Tuning a nanobody against a CheW-like protein

The target was a CheW-like domain-containing protein from Crocosphaera, possibly just one domain of it. Its site combined largely hydrophobic strand and helix residues with neighbouring loops.

Target sequence: MSTTETSSLSRLEELLPQLFETPQIQGEPYLRCQLTPEINGLVSMEFVRESLLVPGEQVTFLPNMSSFVMGLITSRDRVFFVIDLPHLLGLTSPCPLLQTYQMIVIRTSSLMSQTNNKELFLGLAVPRIQGVIRVISEERETPQKDLPESLLPFIQETLKEGDNTLPILNLINIVQKVAEN

Starting nanobody: QVQLQQSGGGLVQAGGSLRLSCAASGRTEIVFNVGWFRQAPGKEREFVGGIHRLVDSTTYADSVRGRFTISRDDAKATVYLQMNSLKPEDTAVYYCATGIGPGKDWSVSAFDIWGQGTQVTVSS

Predicted structure:
């Protein structure tokens, strides 16, 4: 009956995993972003390193490349190419110079199942990063023709969100498009 | 900010093998492609083969396909050119190079950082 101090420590040790557990929310996490005023998309959080607001002055623009390669981030601990995602997807003209860019930084070596010691990154510039949603397998649908034809090669699956179709982007195909030039 | 240091090469009899190395240093985060080129006396520099890190693919010129193999060791930031079944017409100075941007374009003009060159001589 007199196990007060030992009992208190044991109870705390039992509770520690619960304190650090992810909330019991069903489904896989996806980053929701705007691609155009009419079209939003989903990016699997599994391959997202971070999302950033980047001052335009930190981007070194590279004009003699594919039109969707905007330039390069060259900070002390961050070096990656910046991809104009809506333009790569065939949805928009090239992004104009902005004071600030919203970027989704993805891990490409993990995505492409490479065994490199050193991860390579790409920054996907988008008009707006909107937040995280969770997707369960029952909500997933095969791609439908109510999205622009240029986008179809880059759609893994779709969801319905109200009256709108919400594409899950195929990051492997996006990275392959970057590599093609 | 990127430097390429070559090693290997030398003299070998026809039918022999050599392995060339190309070690990258500096800001290797922007080294997405490595191409091998060669230049025989009196000729223009020509593409031999290349490797792209994003998609882990290799490409070879027709004249070397099946005989040359490109591989990499990411821990050493090094790309290798294994040359087998060498012929006298493979005699040249061999260069490694890395290109501009994240895509692949194997034309000479797409490459702005070059190794110092390594002589390969194949005697008959």
């Amino acid at each position: 009956m007199s196990t007060t101090e030992t009992s208190s420590l044991s109870r705390l040790e039992e509770l520690l995993p619960q304190l650090f557990e992810t909330p019991q929310i069903q489904g896989e996490p996806y980053l929701r972003c705007q691609l155009t005023p009419e079209i939003n998309g989903l990016v699997s959080m599994e391959f997202v390193r971070e999302s950033l607001l980047v001052p335009g002055e930190q981007v070194t623009f590279l004009p003699n490349m594919s039109s969707f390669v905007m330039g390069l981030i060259t900070s002390r601990d961050r070096v990656f190419f910046v991809i104009d995602l809506p333009h790569l997807l065939g949805l928009t003209s090239p992004c104009p110079l902005l004071q600030t860019y919203q970027m989704i930084v993805i891990r490409t070596s993990s995505l492409m199942s490479q065994t490199n010691n050193k991860e390579l990154f790409l920054g996907l510039a988008v008009p707006r990063i909107q937040g995280v949603i969770r997707v369960i397998s029952e909500e997933r649908e095969t791609p439908q023709k109510d999205l622009p034809e240029s986008l179809l090669p880059f759609i893994q699956e779709t969801l319905k969100e109200g009256d709108n179709t919400l594409p899950i982007l195929n990051l492997i195909n996006i990275v392959q498009k970057v590599a093609e030039n | 900010q990127v430097q390429l240091q070559q090693s290997g090469g030398g003299l070998v009899q026809a039918g022999g093998s050599l392995r060339l190395s190309c070690a990258a240093s500096g800001r290797t985060e922007i080294v997405f492609n490595v191409g091998w080129f060669r230049q025989a006396p009196g000729k223009e520099r020509e593409f031999v083969g290349g490797i792209h890190r994003l998609v882990d693919s290799t490409t070879y010129a027709d004249s070397v396909r099946g005989r040359f193999t490109i591989s990499r060791d990411d821990a050493k930031a090094t790309v290798y050119l294994q040359m087998n079944s060498l012929k006298p017409e493979d005699t040249a100075v061999y260069y490694c190079a890395t290109g501009i941007g994240p895509g692949k374009d194997w034309s000479v003009s797409a490459f702005d950082i070059w190794g110092q060159g390594t002589q390969v001589t194949v005697s008959s």

All structures and binding outcomes here were computed, not measured. Numbering is sequential along each chain and follows no antibody scheme. Every substitution was made in the nanobody, on the best design so far, called the template.

Variant 1. L54S changed a CDR2 leucine that rested against target helix residues T108 and V175. It was expected to hurt badly. The model found no reliable pose, probably because a small, polar serine could not cover that surface as leucine had.

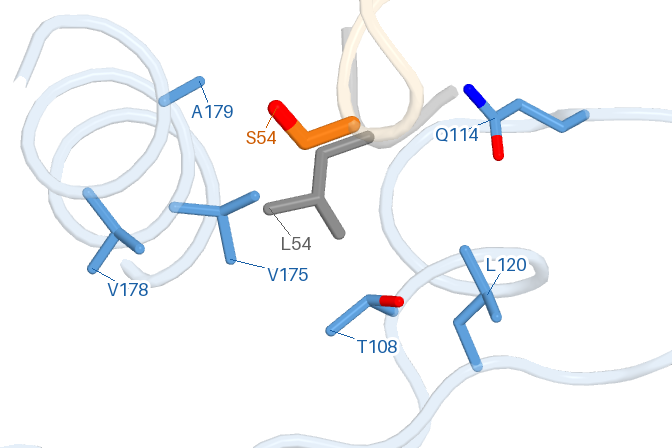
L54S overlaid on the template pose, with the old side chain gray, the new one orange and target residues, including T108 and V175, blue. The close-ups each come from a single predicted structure, whose polar contacts are dashed; a bond that most other predictions lack is treated as absent in the text.

Variant 2. G103I replaced a CDR3 glycine that only grazed target V178, A179 and N181. By the model, this variant was far less likely to bind. Its placement was uncertain, and a bulky, wholly nonpolar side chain may have fitted poorly at the helix end.

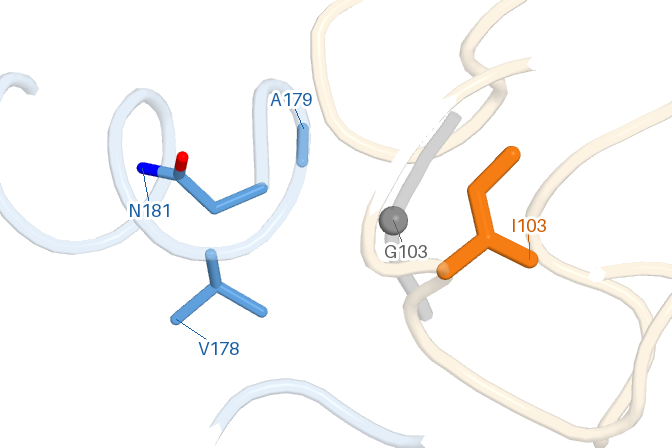
G103I beside target V178, A179 and N181.

Variant 3. G103T put threonine at the same lightly touching position. This was expected to help, and it became the template. T103 hydrogen-bonded to the backbone of target V178 and leaned on N181. Elsewhere, binder L54 gained target L122 and V178, while binder T28 lost its hydrogen bond to target K118. Threonine branches like isoleucine, so its smaller size and hydroxyl probably made the difference.

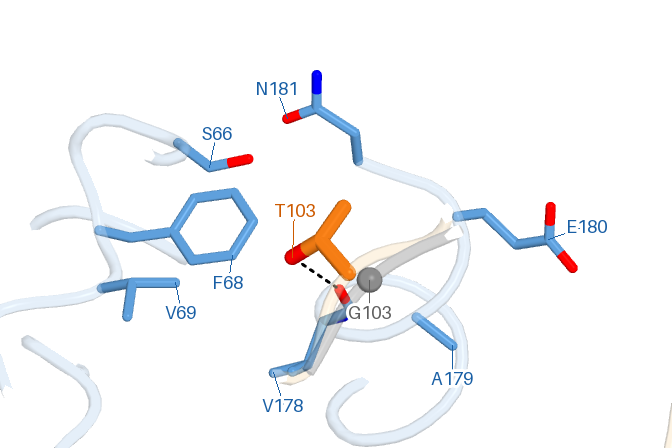
G103T with target V178, A179 and N181.

Variant 4. G101M enlarged another CDR3 glycine, which brushed target M65 and F81. Binding became much less likely in the model. No convincing complex emerged, suggesting that the loop needed glycine's compactness or backbone freedom.

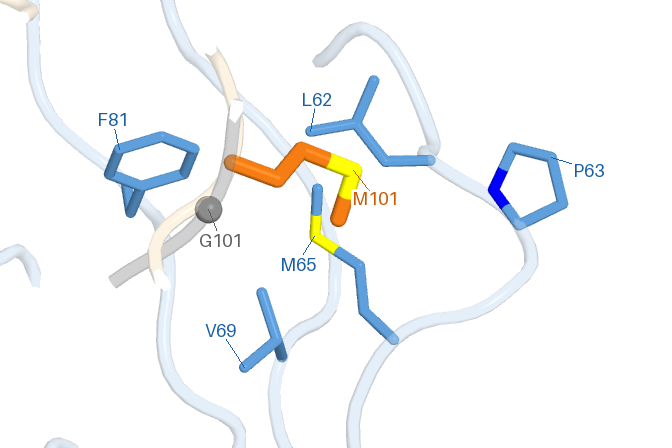
G101M overlaid on the template pose near target M65 and F81.

Variant 5. T103M exchanged the threonine that engaged target V178 and N181 for methionine. The substitution was expected to hurt severely, and the pose was unresolved. Methionine is longer and has no hydroxyl, so it presumably sacrificed the hydrogen bond.

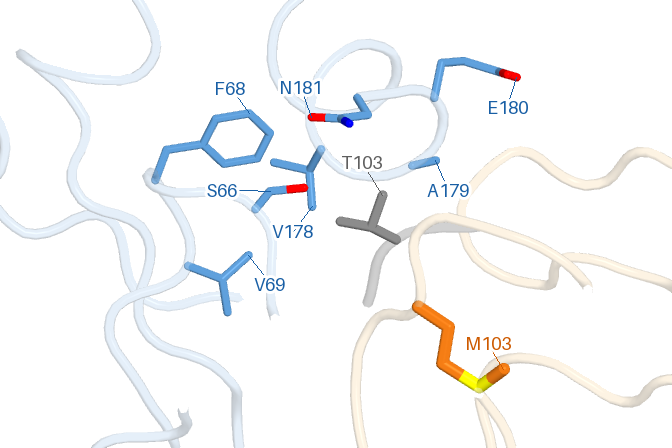
T103M overlaid on the template pose near target V178 and N181.

Variant 6. R27T shortened a CDR1 arginine lying against target V79. The model rated the variant far less likely to bind and could not place it reliably. Threonine may have lacked the reach of arginine's long aliphatic stem.

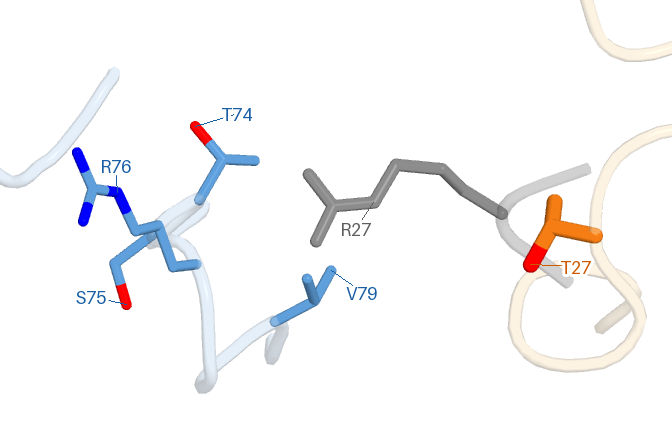
R27T overlaid on the template pose near target R76 and V79.

Variant 7. H52D put an acid in place of a CDR2 histidine that contacted target A179. It was expected to hurt greatly. There was no trustworthy pose to inspect, but a negative charge beside a nonpolar alanine, one residue from the target's acidic E180, was a plausible cause.

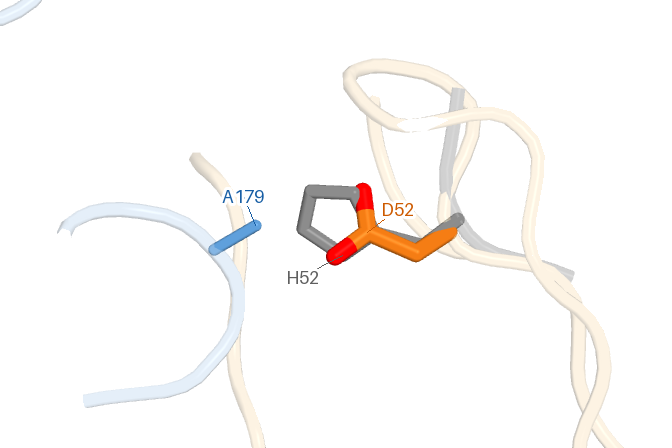
H52D overlaid on the template pose beside target A179.

Variant 8. F32L+P102V altered CDR1 F32, which touched target F81 and L120, and CDR3 P102, which sat against target V69, F81 and V178. The pair made predicted binding far less likely and left no dependable pose. Lost aromatic packing or lost proline rigidity could have contributed, but the two were not separated.

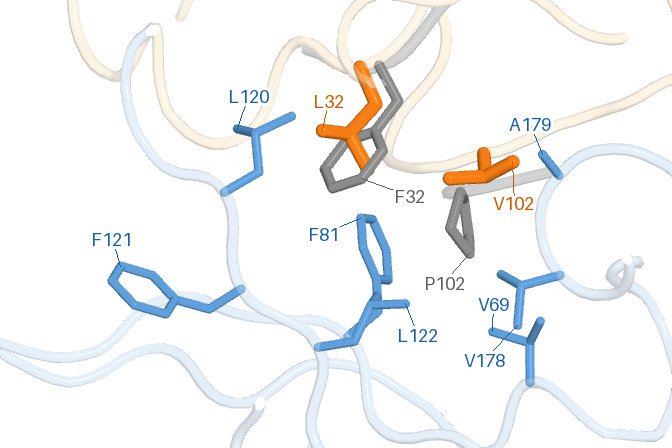
F32L+P102V overlaid on the template pose near target V69, F81, L120 and V178.

Variant 9. D56N neutralized a CDR2 aspartate resting on target Q114. The variant was more likely to bind, by the model, and became the template. N56 only skimmed Q114, while binder framework residue R72 moved its hydrogen bond from target N117 to Q114. Removing the charge may have favored this rearrangement.

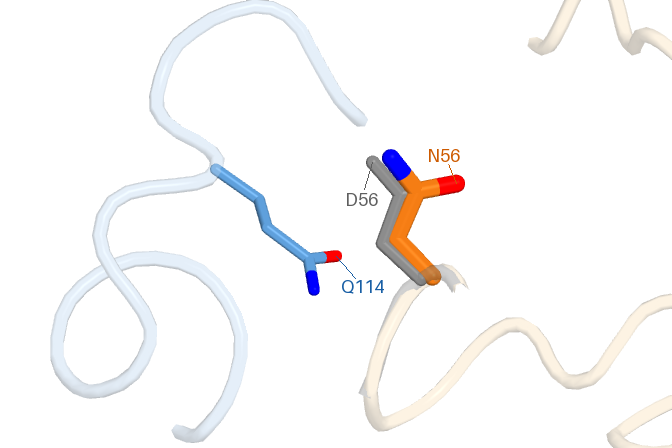
D56N beside target Q114.

Variant 10. R27I+G101Q replaced both the arginine on target V79 and the glycine near target M65 and F81. Together they were expected to hurt heavily, and no clear pose resulted. Each position had already fared poorly when changed alone, so either substitution could have been responsible.

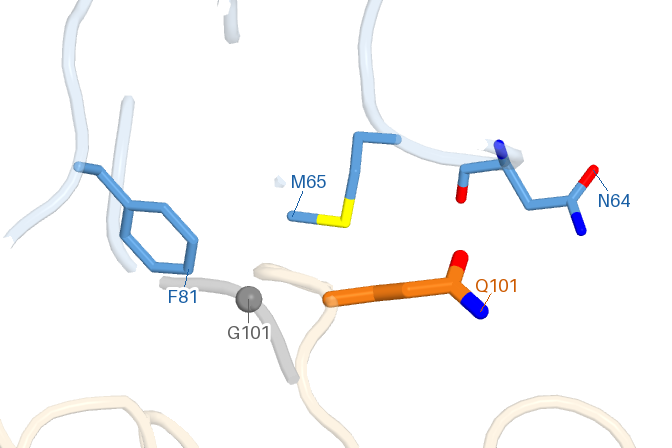
G101Q with target N64, M65 and F81.

Variant 11. T103M was tried again, now with N56 present, removing the threonine that held target V178 and N181. The variant was far less likely to bind, by the model. This time a pose was available: M103 lay against target M65 instead, and binder L54 lost a backbone hydrogen bond to target Q114. The new hydrophobic contact apparently could not replace threonine's polar anchor.

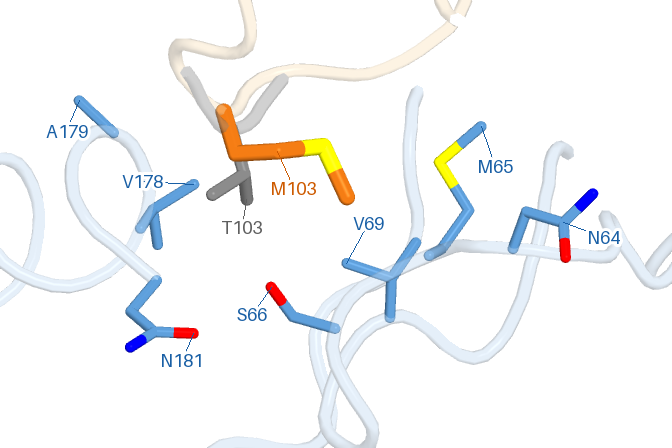
T103M with target M65, V178 and N181.

Variant 12. H52N swapped the histidine on target A179 for a neutral amide. It was expected to help and was carried forward. N52 itself hardly reached A179, but binder L54 now did, and binder I30 took over target V79 from binder E29. A smaller residue may have let CDR2 settle closer. Since aspartate is similar in size, its charge looked like the problem in variant 7.

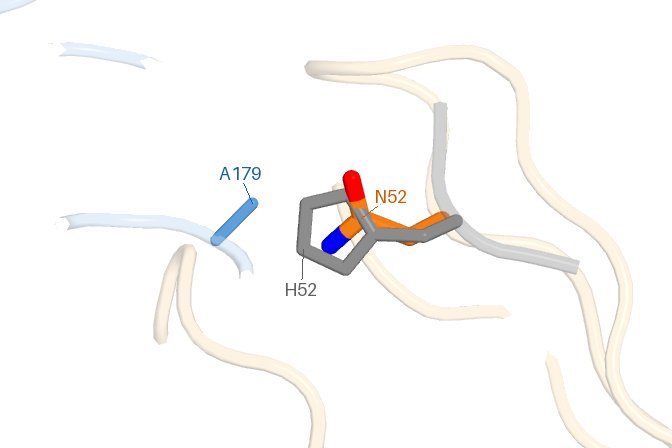
H52N beside target A179.

Variant 13. V55Y+P102M enlarged the CDR2 valine on target Q176 and A179 and the proline on target V69, F81 and V178. Modelled binding became much less likely, with no credible placement. Crowding or a loosened CDR3 could have explained it, though neither substitution was tested alone.

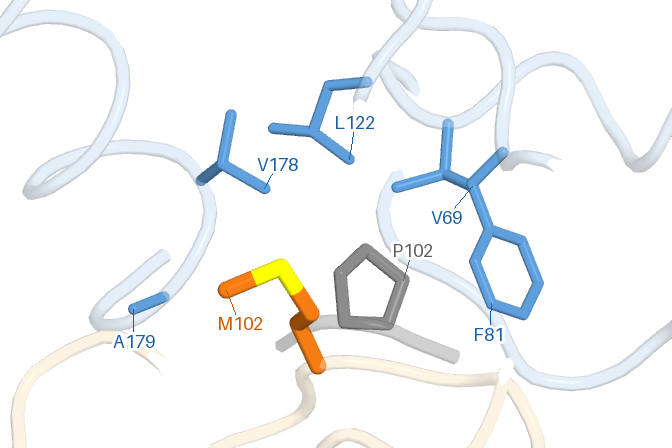
P102M overlaid on the template pose near target V69, F81 and V178.

Variant 14. F32I removed the aromatic ring that met target F81 and L120. This was expected to hurt a great deal. I32 kept only F81, while binder R27 lost target V79 and binder P102 lost target V69. Contacts gained elsewhere, including binder V55 on target M112, seemingly did not compensate in this background.

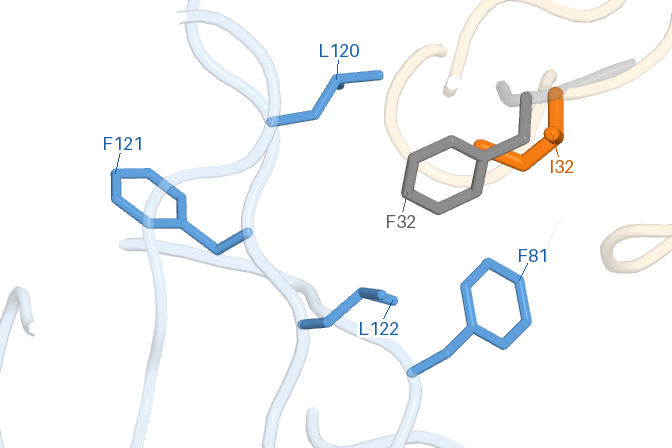
F32I with target F81, L120 and L122.

Variant 15. K104V replaced a CDR3 lysine that shared a backbone hydrogen bond with target A179 and formed a salt bridge with E180. By the model, binding was far less likely. V104 retained the backbone bond but lost both packing and charge pairing with E180, which pointed to the lysine side chain as the important part.

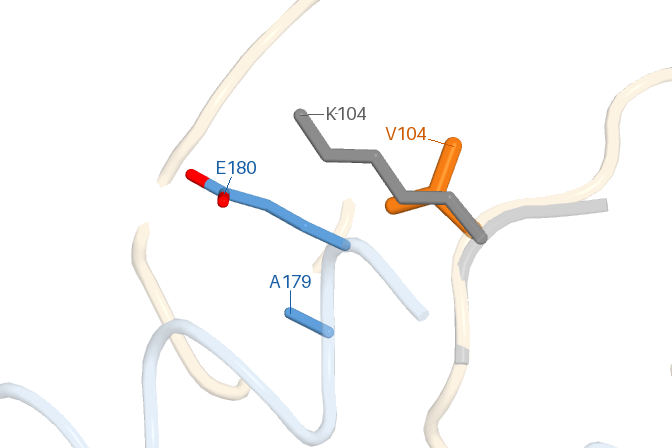
K104V with target A179 and E180.

Variant 16. F32I+D105N again changed the phenylalanine on target F81 and L120, this time along with a CDR3 aspartate that had no lasting target contact. The combination was expected to help and was kept. I32 now lay against L120, binder V55 gained target M112 and V175, and N105 still made no consistent contact. Only D105N distinguished this from variant 14, so it reversed the outcome when I32 was present, but it was never tried with F32. Direct contacts did not explain its effect, which may have come through charge or loop shape.

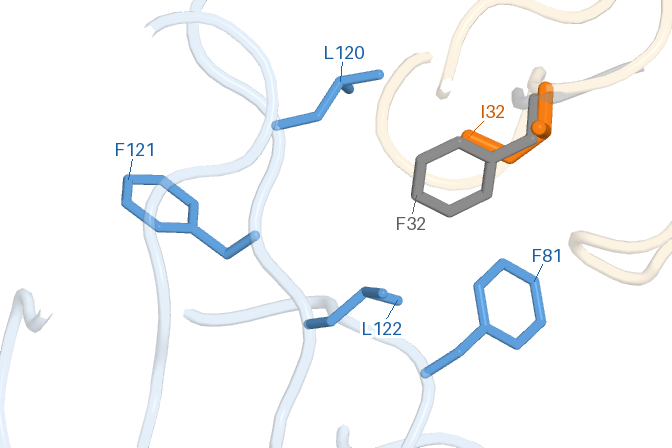
F32I among target F81, L120, F121 and L122.

Variant 16 was the best design overall. It carried F32I+H52N+D56N+G103T+D105N, had a confidently predicted interface, and was far more likely to bind than the starting nanobody, by the model.

Final nanobody: QVQLQQSGGGLVQAGGSLRLSCAASGRTEIVINVGWFRQAPGKEREFVGGINRLVNSTTYADSVRGRFTISRDDAKATVYLQMNSLKPEDTAVYYCATGIGPTKNWSVSAFDIWGQGTQVTVSS

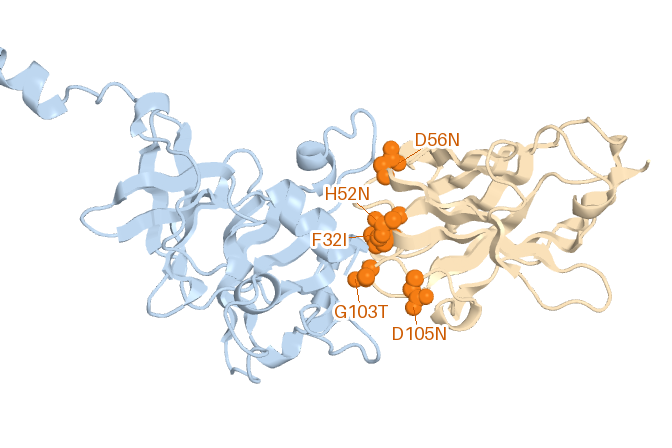
The whole final complex, with the target pale blue, the binder pale orange and side chains that differ from the start as orange spheres.

For this target, the predictions favored a hydrophobic core with polar anchors at the helix end. Binder L54 and V55 supplied aliphatic packing around target V175 and A179, while binder I30, I100 and P102 gathered on target F81. The anchors were a small hydroxyl side chain at binder 103, bonding to the backbone of target V178, and a lysine at binder 104 beside target E180. The model also preferred the binder to keep its long arginine at 27 and glycine at 101, with neutral asparagine at 52 and 56. Isoleucine at binder 32 was favored only together with N105.

On the binder, the predictions argued against an acid at 52, a small polar residue at 54, bulk at 101, large nonpolar side chains at 103 and valine at 104. Replacing V55 or P102 also looked risky, although that evidence came only from paired substitutions.